The target is a PucR family transcriptional regulator from an unclassified Streptomyces, possibly just one domain of it.

Target sequence: MRLEPERRVFAVAELRVPQLVAMAVRQERARCAEALLSGLHEREDWPVLRETLVAWAECGFQLVGTARRLAVHRNTLLYRLAKIEELSTRDVRDPRTAMALYLACLADAL

The starting binder is a three-helix minibinder of 81 residues: DIEKVRKAFEKFFEKVQESEDEDEDSDDKDDIIVVIVLMYAIVTKMERKLEKRGGGDEKEKKKVKEMYEFLEKQLEQFLNN

Predicted complex (target, then binder):
Amino acid sequence: MRLEPERRVFAVAELRVPQLVAMAVRQERARCAEALLSGLHEREDWPVLRETLVAWAECGFQLVGTARRLAVHRNTLLYRLAKIEELSTRDVRDPRTAMALYLACLADAL
Amino acid sequence: DIEKVRKAFEKFFEKVQESEDEDEDSDDKDDIIVVIVLMYAIVTKMERKLEKRGGGDEKEKKKVKEMYEFLEKQLEQFLNN
């Protein structure tokens, strides 16, 4: 329940929301990130899948640019993305899902 | 690399703004806000890492501050729409 002026709450939400939400979501985010990546972490090819997720987000969710960065053919990239989709049971082509997976990878690196 | 992370964030918002014109479902907005919250958490971790270094690189601290400002603008835009 808000007792302060709305502009104070907005500043808190924009400056403090990261802290409050990060504290509340940190435990849930860590659990969600581990759930999203759990089937992937145990694989022998996890380093390849992780690299694919990182490049996918950092190249703006673009097949050509991502394949170039990874130095693979487009079909190889499509195979890797499809494997991640199968293992995560999520649509990696969806930017929201892809970004969440990327952020999970960053969180593991600290 | 802070710059790569910042670029990835920028590309995400460019991409979802294209989709937003086609899909105004409130569930999609909620998903984007959740992503922004996760982005804040990552920026906070990067900031904490820089503080452990004793505040060595002022350019890196400025990049983190700019990332906070960028996320504030994006969050405000989605909350006000």
């Amino acid at each position: 329940m808000r007792l302060e002026p709305e502009r104070r709450v907005f500043a808190v939400a924009e400056l403090r929301v990261p802290q409050l939400v990060a504290m509340a979501v940190r435990q849930e985010r860590a659990r969600c990130a581990e759930a999203l990546l759990s089937g992937l972490h145990e694989r022998e090819d996890w380093p390849v899948l992780r690299e694919t997720l990182v490049a996918w987000a950092e190249c703006g969710f673009q097949l050509v640019g991502t394949a170039r960065r990874l130095a693979v053919h487009r079909n190889t990239l499509l195979y890797r993305l499809a494997k991640i989709e199968e293992l995560s049971t999520r649509d990696v082509r969806d930017p929201r899902t892809a970004m969440a997976l990327y952020l999970a990878c960053l969180a593991d690196a600290l | 690399d802070i710059e790569k992370v910042r670029k990835a964030f920028e590309k995400f918002f460019e991409k979802v703004q294209e989709s937003e014109d086609e899909d105004e479902d409130s569930d999609d907005k909620d998903d984007i806000i959740v992503v922004i919250v996760l982005m804040y958490a990552i920026v906070t971790k990067m900031e904490r890492k820089l503080e452990k270094r004793g505040g060595g690189d002022e350019k890196e601290k400025k990049k983190v501050k700019e990332m906070y400002e960028f996320l504030e603008k994006q969050l405000e835009q989605f909350l006000n729409n």

The site is a mostly helical surface, where hydrophobic target residues M99, Y102, L103 and L106 are bordered by F61, P95 and the charged E58 and R96. Binder helices 1 and 2 lie against it. All structures and binding outcomes here are predictions, with no affinity measurements behind them. Below, residues belong to the binder unless marked as the target's.

## Mutant 1

In K4R/D28Q/D31E/L38M, the original K4 rests on target E58, both aspartates form salt bridges with target R96, and L38 touches target L103. The short version: better predicted binding, so this becomes the best design so far.

In a shifted pose, R4 keeps the lysine's contacts, E31 retains a salt bridge, and Q28 gives one up. M38 additionally reaches target A30 and A100. Flexible methionine may fill that hydrophobic surface better, though no change is isolated.

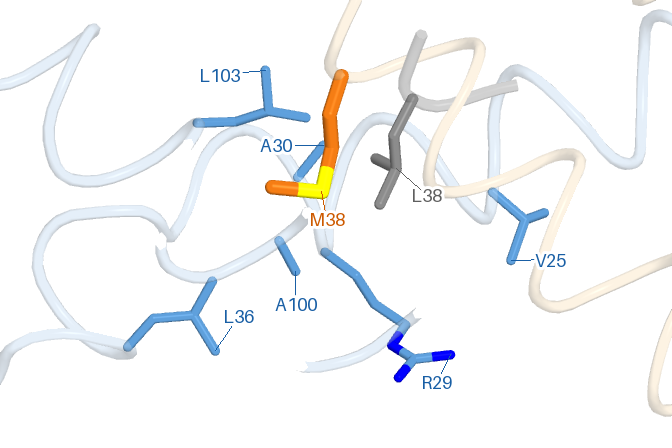
L38M near target A30, A100 and L103, with the old side chain gray, the new one orange and target residues blue. These views use one predicted model apiece and draw its polar contacts as dashes; the description keeps to bonds found in a majority of the models.

## Mutant 2

E51D/Y68L/L75Y alters three residues without stable target contacts. As a variant of the best design so far, it is predicted to bind about equally well and is not kept. Y75, on helix 3, reaches target V17 and L20 without evident benefit.

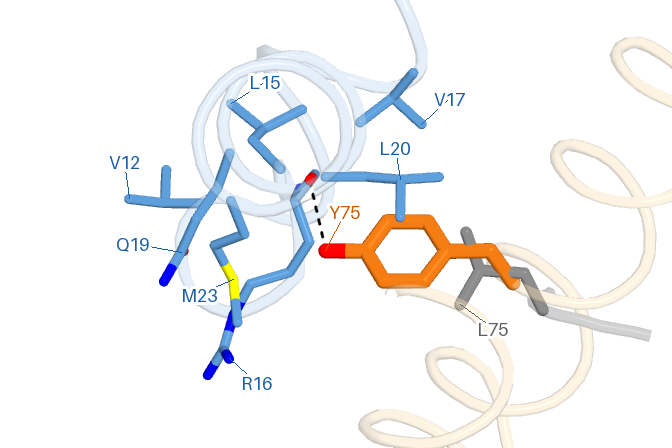
L75Y beside target V17 and L20.

## Mutant 3

R4I/K11L/D30E replaces residues touching target E58, G60 and, faintly, R26, respectively. It appears to impair predicted binding severely. I4 still meets target E58, L11 moves onto target F61 and M99, and E30 has no lasting contact. Removing two positive charges near acidic target E58 may be the cost.

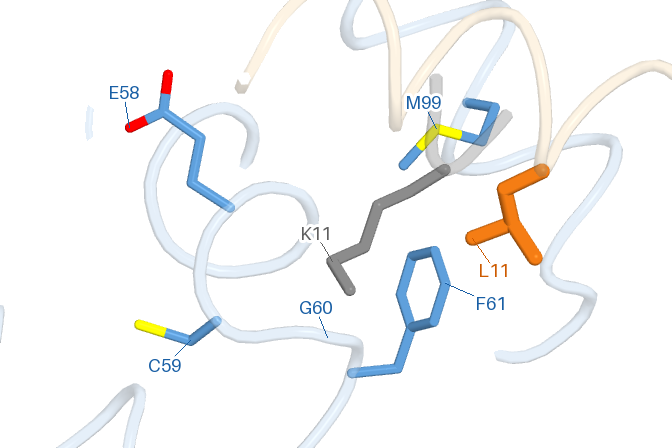
K11L among target G60, F61 and M99.

## Mutant 4

In A8I/K49N/Y68D/N80E, A8 starts against target E58 and Y102, K49 touches target L110, and the others lack steady contacts. Predicted binding afterward: greatly reduced.

I8 adds target A57 and M99, but the binder shifts, and R4, F9 and I42 each lose a contact. A branched side chain probably wedges apart surfaces that alanine lets close.

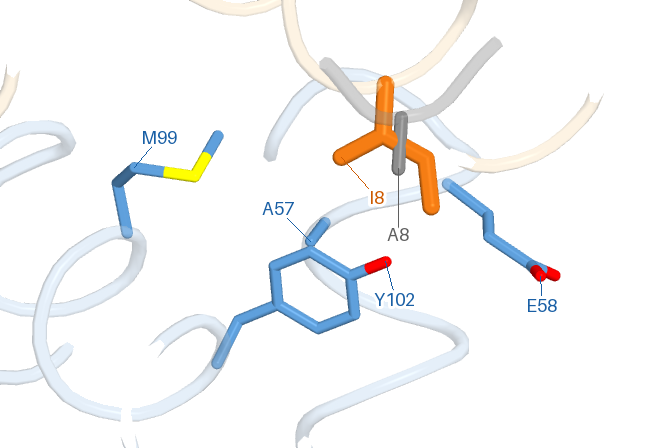
A8I against target A57, E58, M99 and Y102.

## Mutant 5

I32T/V34E/A41S lies on helix 2, where I32 touches target R96, V34 touches target R26, and A41 has no regular partner. In short, the prediction is better binding, and this is the new best design so far.

The pose adjusts, with T32 hydrogen bonding to target R96 and E34 to target Q27. Q28 gains a backbone hydrogen bond with target R96, while E31 loses its salt bridge. Polar side chains plausibly suit this polar edge, but the credit belongs to the set.

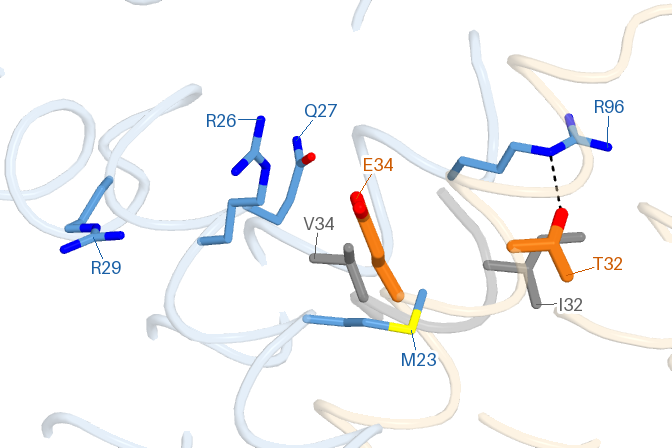
V34E and I32T with target R26, Q27 and R96.

## Mutant 6

In I2L/S19E/I42Y, I2 has no stable contact, S19 grazes target R96, and I42 sits among target L103, L106, A107 and L110. The variant is modelled as a similarly effective binder and is set aside. E19 forms a salt bridge with target R96 and Y42 keeps the leucine contacts, suggesting room for a ring there.

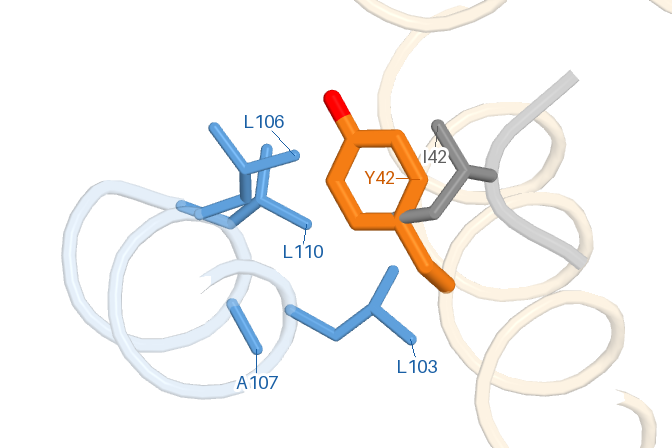
I42Y among target L103, L106, A107 and L110.

## Mutant 7

I33V/V35E/L79Q changes two marginal contacts plus V35, which lies against target R96 and M99. It appears to weaken modelled binding sharply.

E35 finds a salt bridge with target R31, but in the shifted pose M38 leaves target A100 and I42 leaves target L103. A charge probably fits poorly within this hydrophobic face.

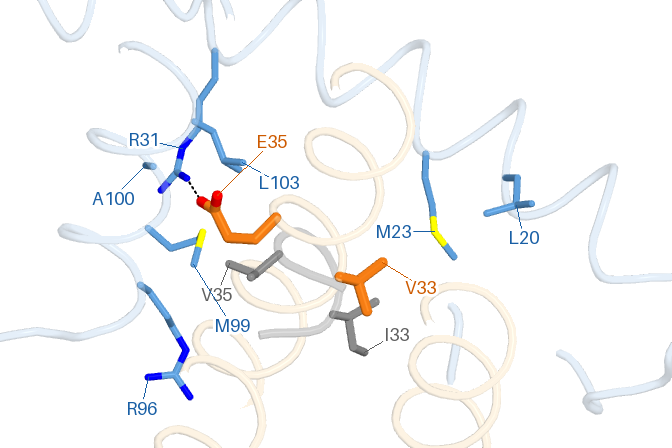
V35E and I33V with target L20, R31, R96 and M99.

## Mutant 8

R4M/A8G/F9Y/K11S reworks the face of helix 1 along target E58 to G60, including F9, which touches target M99 and L103. Expected binding: much reduced. No reliable pose emerges to explain it, though glycine can destabilize a helix and a tyrosine hydroxyl is costly to bury.

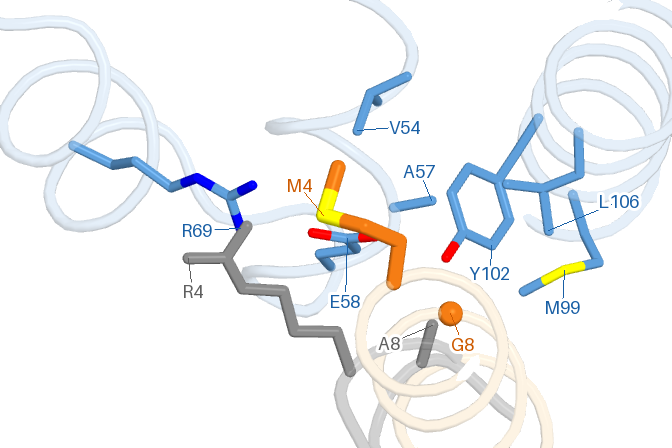
R4M and A8G, laid onto the earlier pose, near target E58, R69 and Y102.

## Mutant 9

In F12V/M39V/L75F, F12 starts nestled among target F61, P95, R96 and M99. M39 covers target M99 and L103, and L75 brushes target V12. The short version: far worse predicted binding. The binder cannot be placed confidently, perhaps because valines are too short to replace either large side chain.

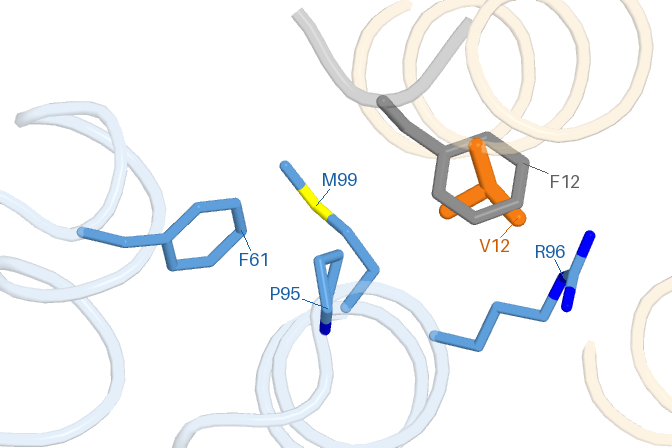
F12V with target F61, P95, R96 and M99.

## Mutant 10

R4E/A8G/K49V changes two residues resting on target E58 and one skimming target A109 and L110. Against the best design so far, it is predicted to be a weaker binder.

E4 puts like charge beside target E58, G8 makes only faint contact, and F9 loses target M99. Repulsion and looser packing may both contribute.

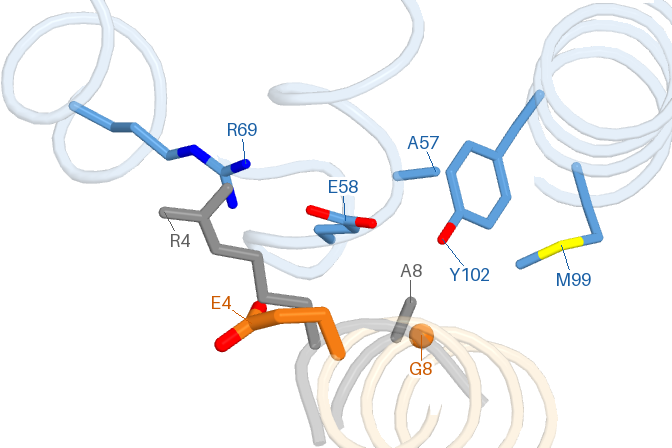
R4E and A8G near target E58, R69 and M99.

## Mutant 11

E34Q/I42Y/R53E/E72T changes the partner of target Q27, the isoleucine among the target leucines, and two residues off the interface. It appears to leave predicted binding about the same and is not kept. Q34 loses the hydrogen bond, suggesting that bond is dispensable, and Y42 again fits.

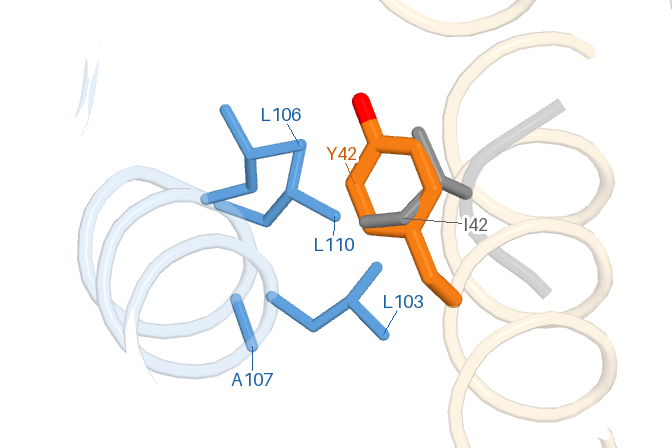
I42Y beside target L103, L106 and L110.

## Mutant 12

In K11G/E14K/E72S, only K11 has steady contacts, with target C59 and G60. Computed binding afterward: essentially unchanged, so the best design stands. G11 merely grazes target F61, which suggests that losing K11 alone does not explain mutants 3 and 8.

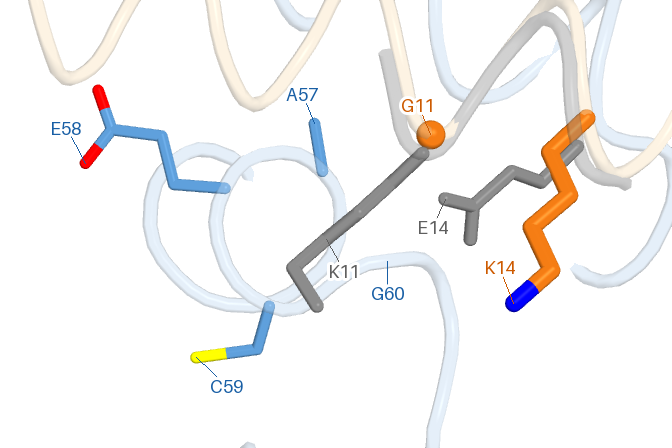
K11G and E14K with target E58, C59 and G60.

## Mutant 13

E14K/Q28E/E34Q changes noncontacting E14 and hydrogen bond partners of target R96 and Q27. In brief, no real change is predicted, and nothing carries forward. E28 preserves the backbone bond. Q34 again loses target Q27, while K11 gains a hydrogen bond to the backbone of target E58.

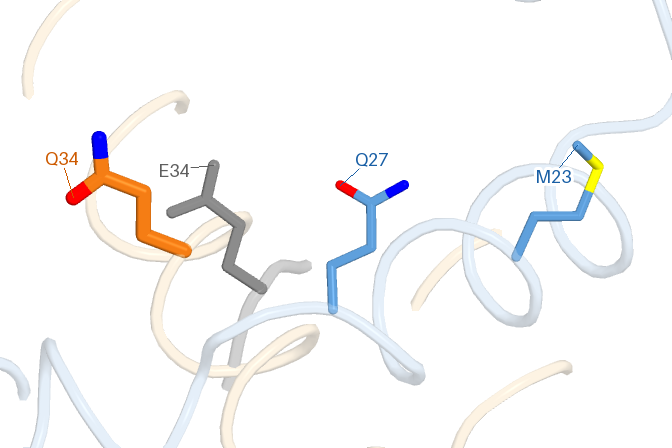
E34Q near target M23 and Q27.

## Mutant 14

R4D/F12M/E34D alters the contacts with target E58, the target F61/P95 pocket and target Q27. This variant is predicted to be a far weaker binder, with no dependable pose. An acid near target E58 and the loss of the aromatic ring are both plausible causes.

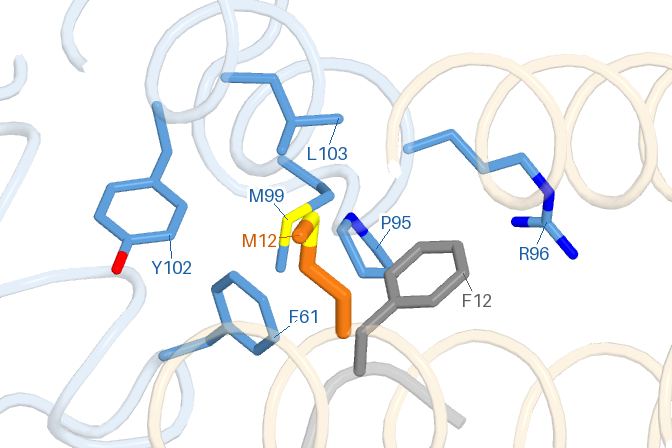
F12M, laid onto the earlier pose, among target F61, P95, R96 and M99.

## Mutant 15

In E31K/Y40F/E76K/N80Y, only E31 has substantial contact, lying on target R96 near the like charge of target D94. The changes appear to have little effect on predicted binding and are not kept. K31 forms a salt bridge with target D94, but desolvating the charges may cancel the gain.

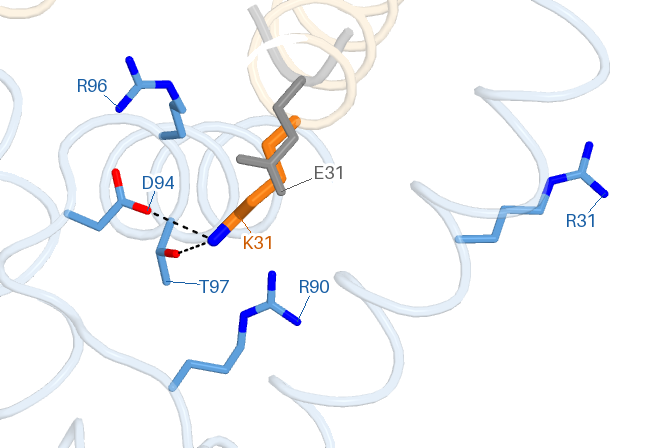
E31K beside target D94 and R96.

## Mutant 16

F12Y/M39L/I42L/L79E changes three residues spanning the hydrophobic surface from target F61 to L110, plus L79, which grazes target R16. Predicted binding afterward: sharply reduced.

Y12 keeps its neighbors, but L39 loses target M99, L42 loses target L103 and L110, and F9 also leaves target L103. Even conservative swaps seem able to spoil the fit when combined.

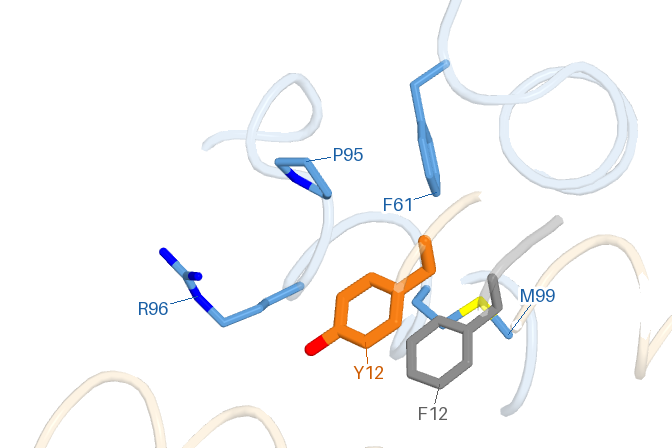
F12Y among target F61, P95, R96 and M99.

## Mutant 17

A8L/F9D/F12V/K45L replaces the helix 1 cluster around target M99 and Y102, plus K45, which touches target L110. The short version: much worse expected binding, with no trustworthy pose. Crowding at position 8, charge at 9 and a cavity at 12 could each contribute.

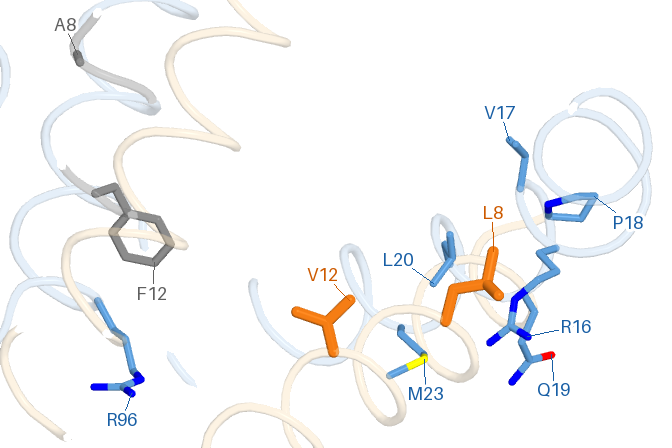
F12V and A8L, laid onto the earlier pose, with target L20, M23 and R96.

## Mutant 18

In F9M/M39F/E76R, F9 and M39 both start on target M99 and L103, while E76 has no steady partner. The variant is modelled as a weaker binder. F39 keeps both contacts, but M9 holds neither, so a ring on helix 2 apparently cannot replace the one on helix 1.

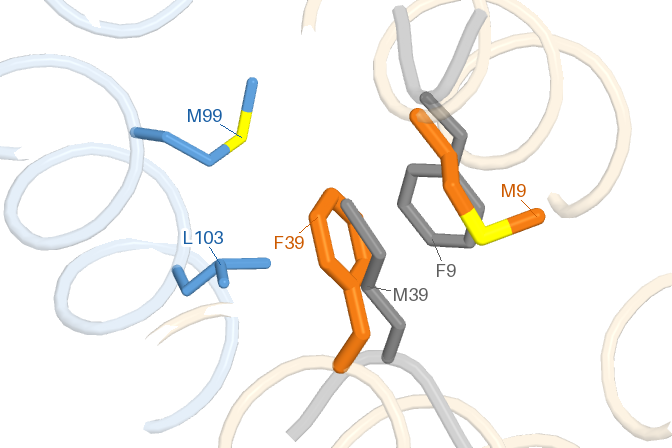
M39F and F9M with target M99 and L103.

## Mutant 19

R4D/A8M/I33Y/E34T changes two neighbors of target E58, a faint contact with target L20, and the partner of target Q27. It appears to impair computed binding heavily.

Y33 gains a hydrogen bond to the backbone of target A22, but D4 disengages, and F9, K11 and F12 each lose a contact. Acid at position 4 and bulk at 8 probably displace helix 1.

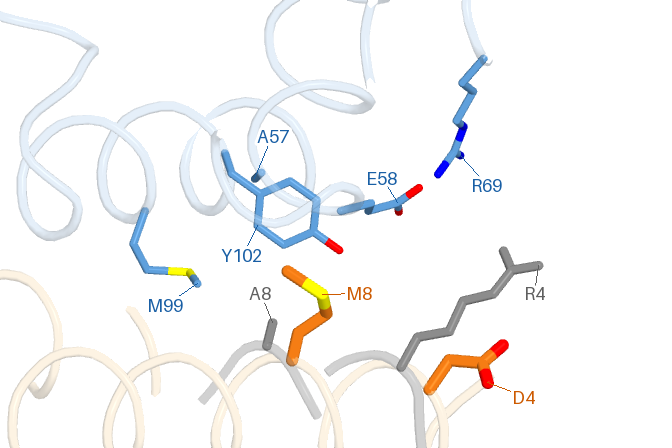
A8M and R4D near target A57, E58, R69 and Y102.

## What the predictions favor

The best design overall is mutant 5, which carries K4R/D28Q/D31E/I32T/V34E/L38M/A41S relative to the start.

Final sequence: DIERVRKAFEKFFEKVQESEDEDEDSDQKDETIEVIVMMYSIVTKMERKLEKRGGGDEKEKKKVKEMYEFLEKQLEQFLNN

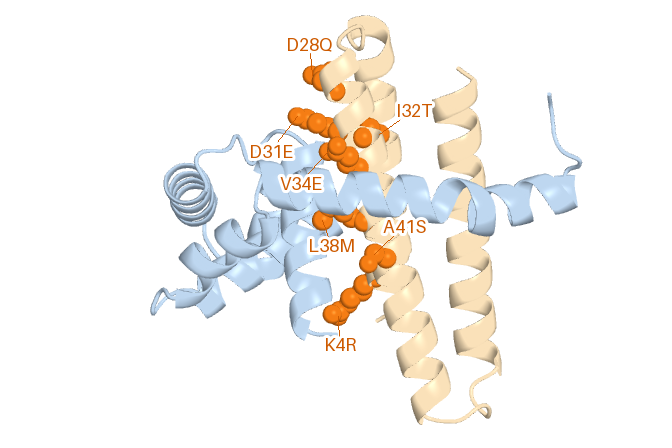
The final complex, with the target pale blue, the binder pale orange and side chains that differ from the start as orange spheres.

Every mutant combines changes, so single-position preferences are inferences. On helix 1, the predictions favor a positive residue at 4 near target E58, alanine at 8, and phenylalanines at 9 and 12 around target M99. On helix 2, they favor hydrophobic V35, M38, M39 and I42 along the strip from target M99 to L110, with tyrosine tolerated at 42. At the edge they favor polar residues near target R96 and Q27, such as T32, with latitude in charge at 28, 31 and 34.

They argue against acids at 4 or 35, glycine or bulk at 8, replacing either phenylalanine, and trading away M39. Extra salt bridges and helix 3 contacts bring no clear predicted gain, so preserving the central hydrophobic fit comes first.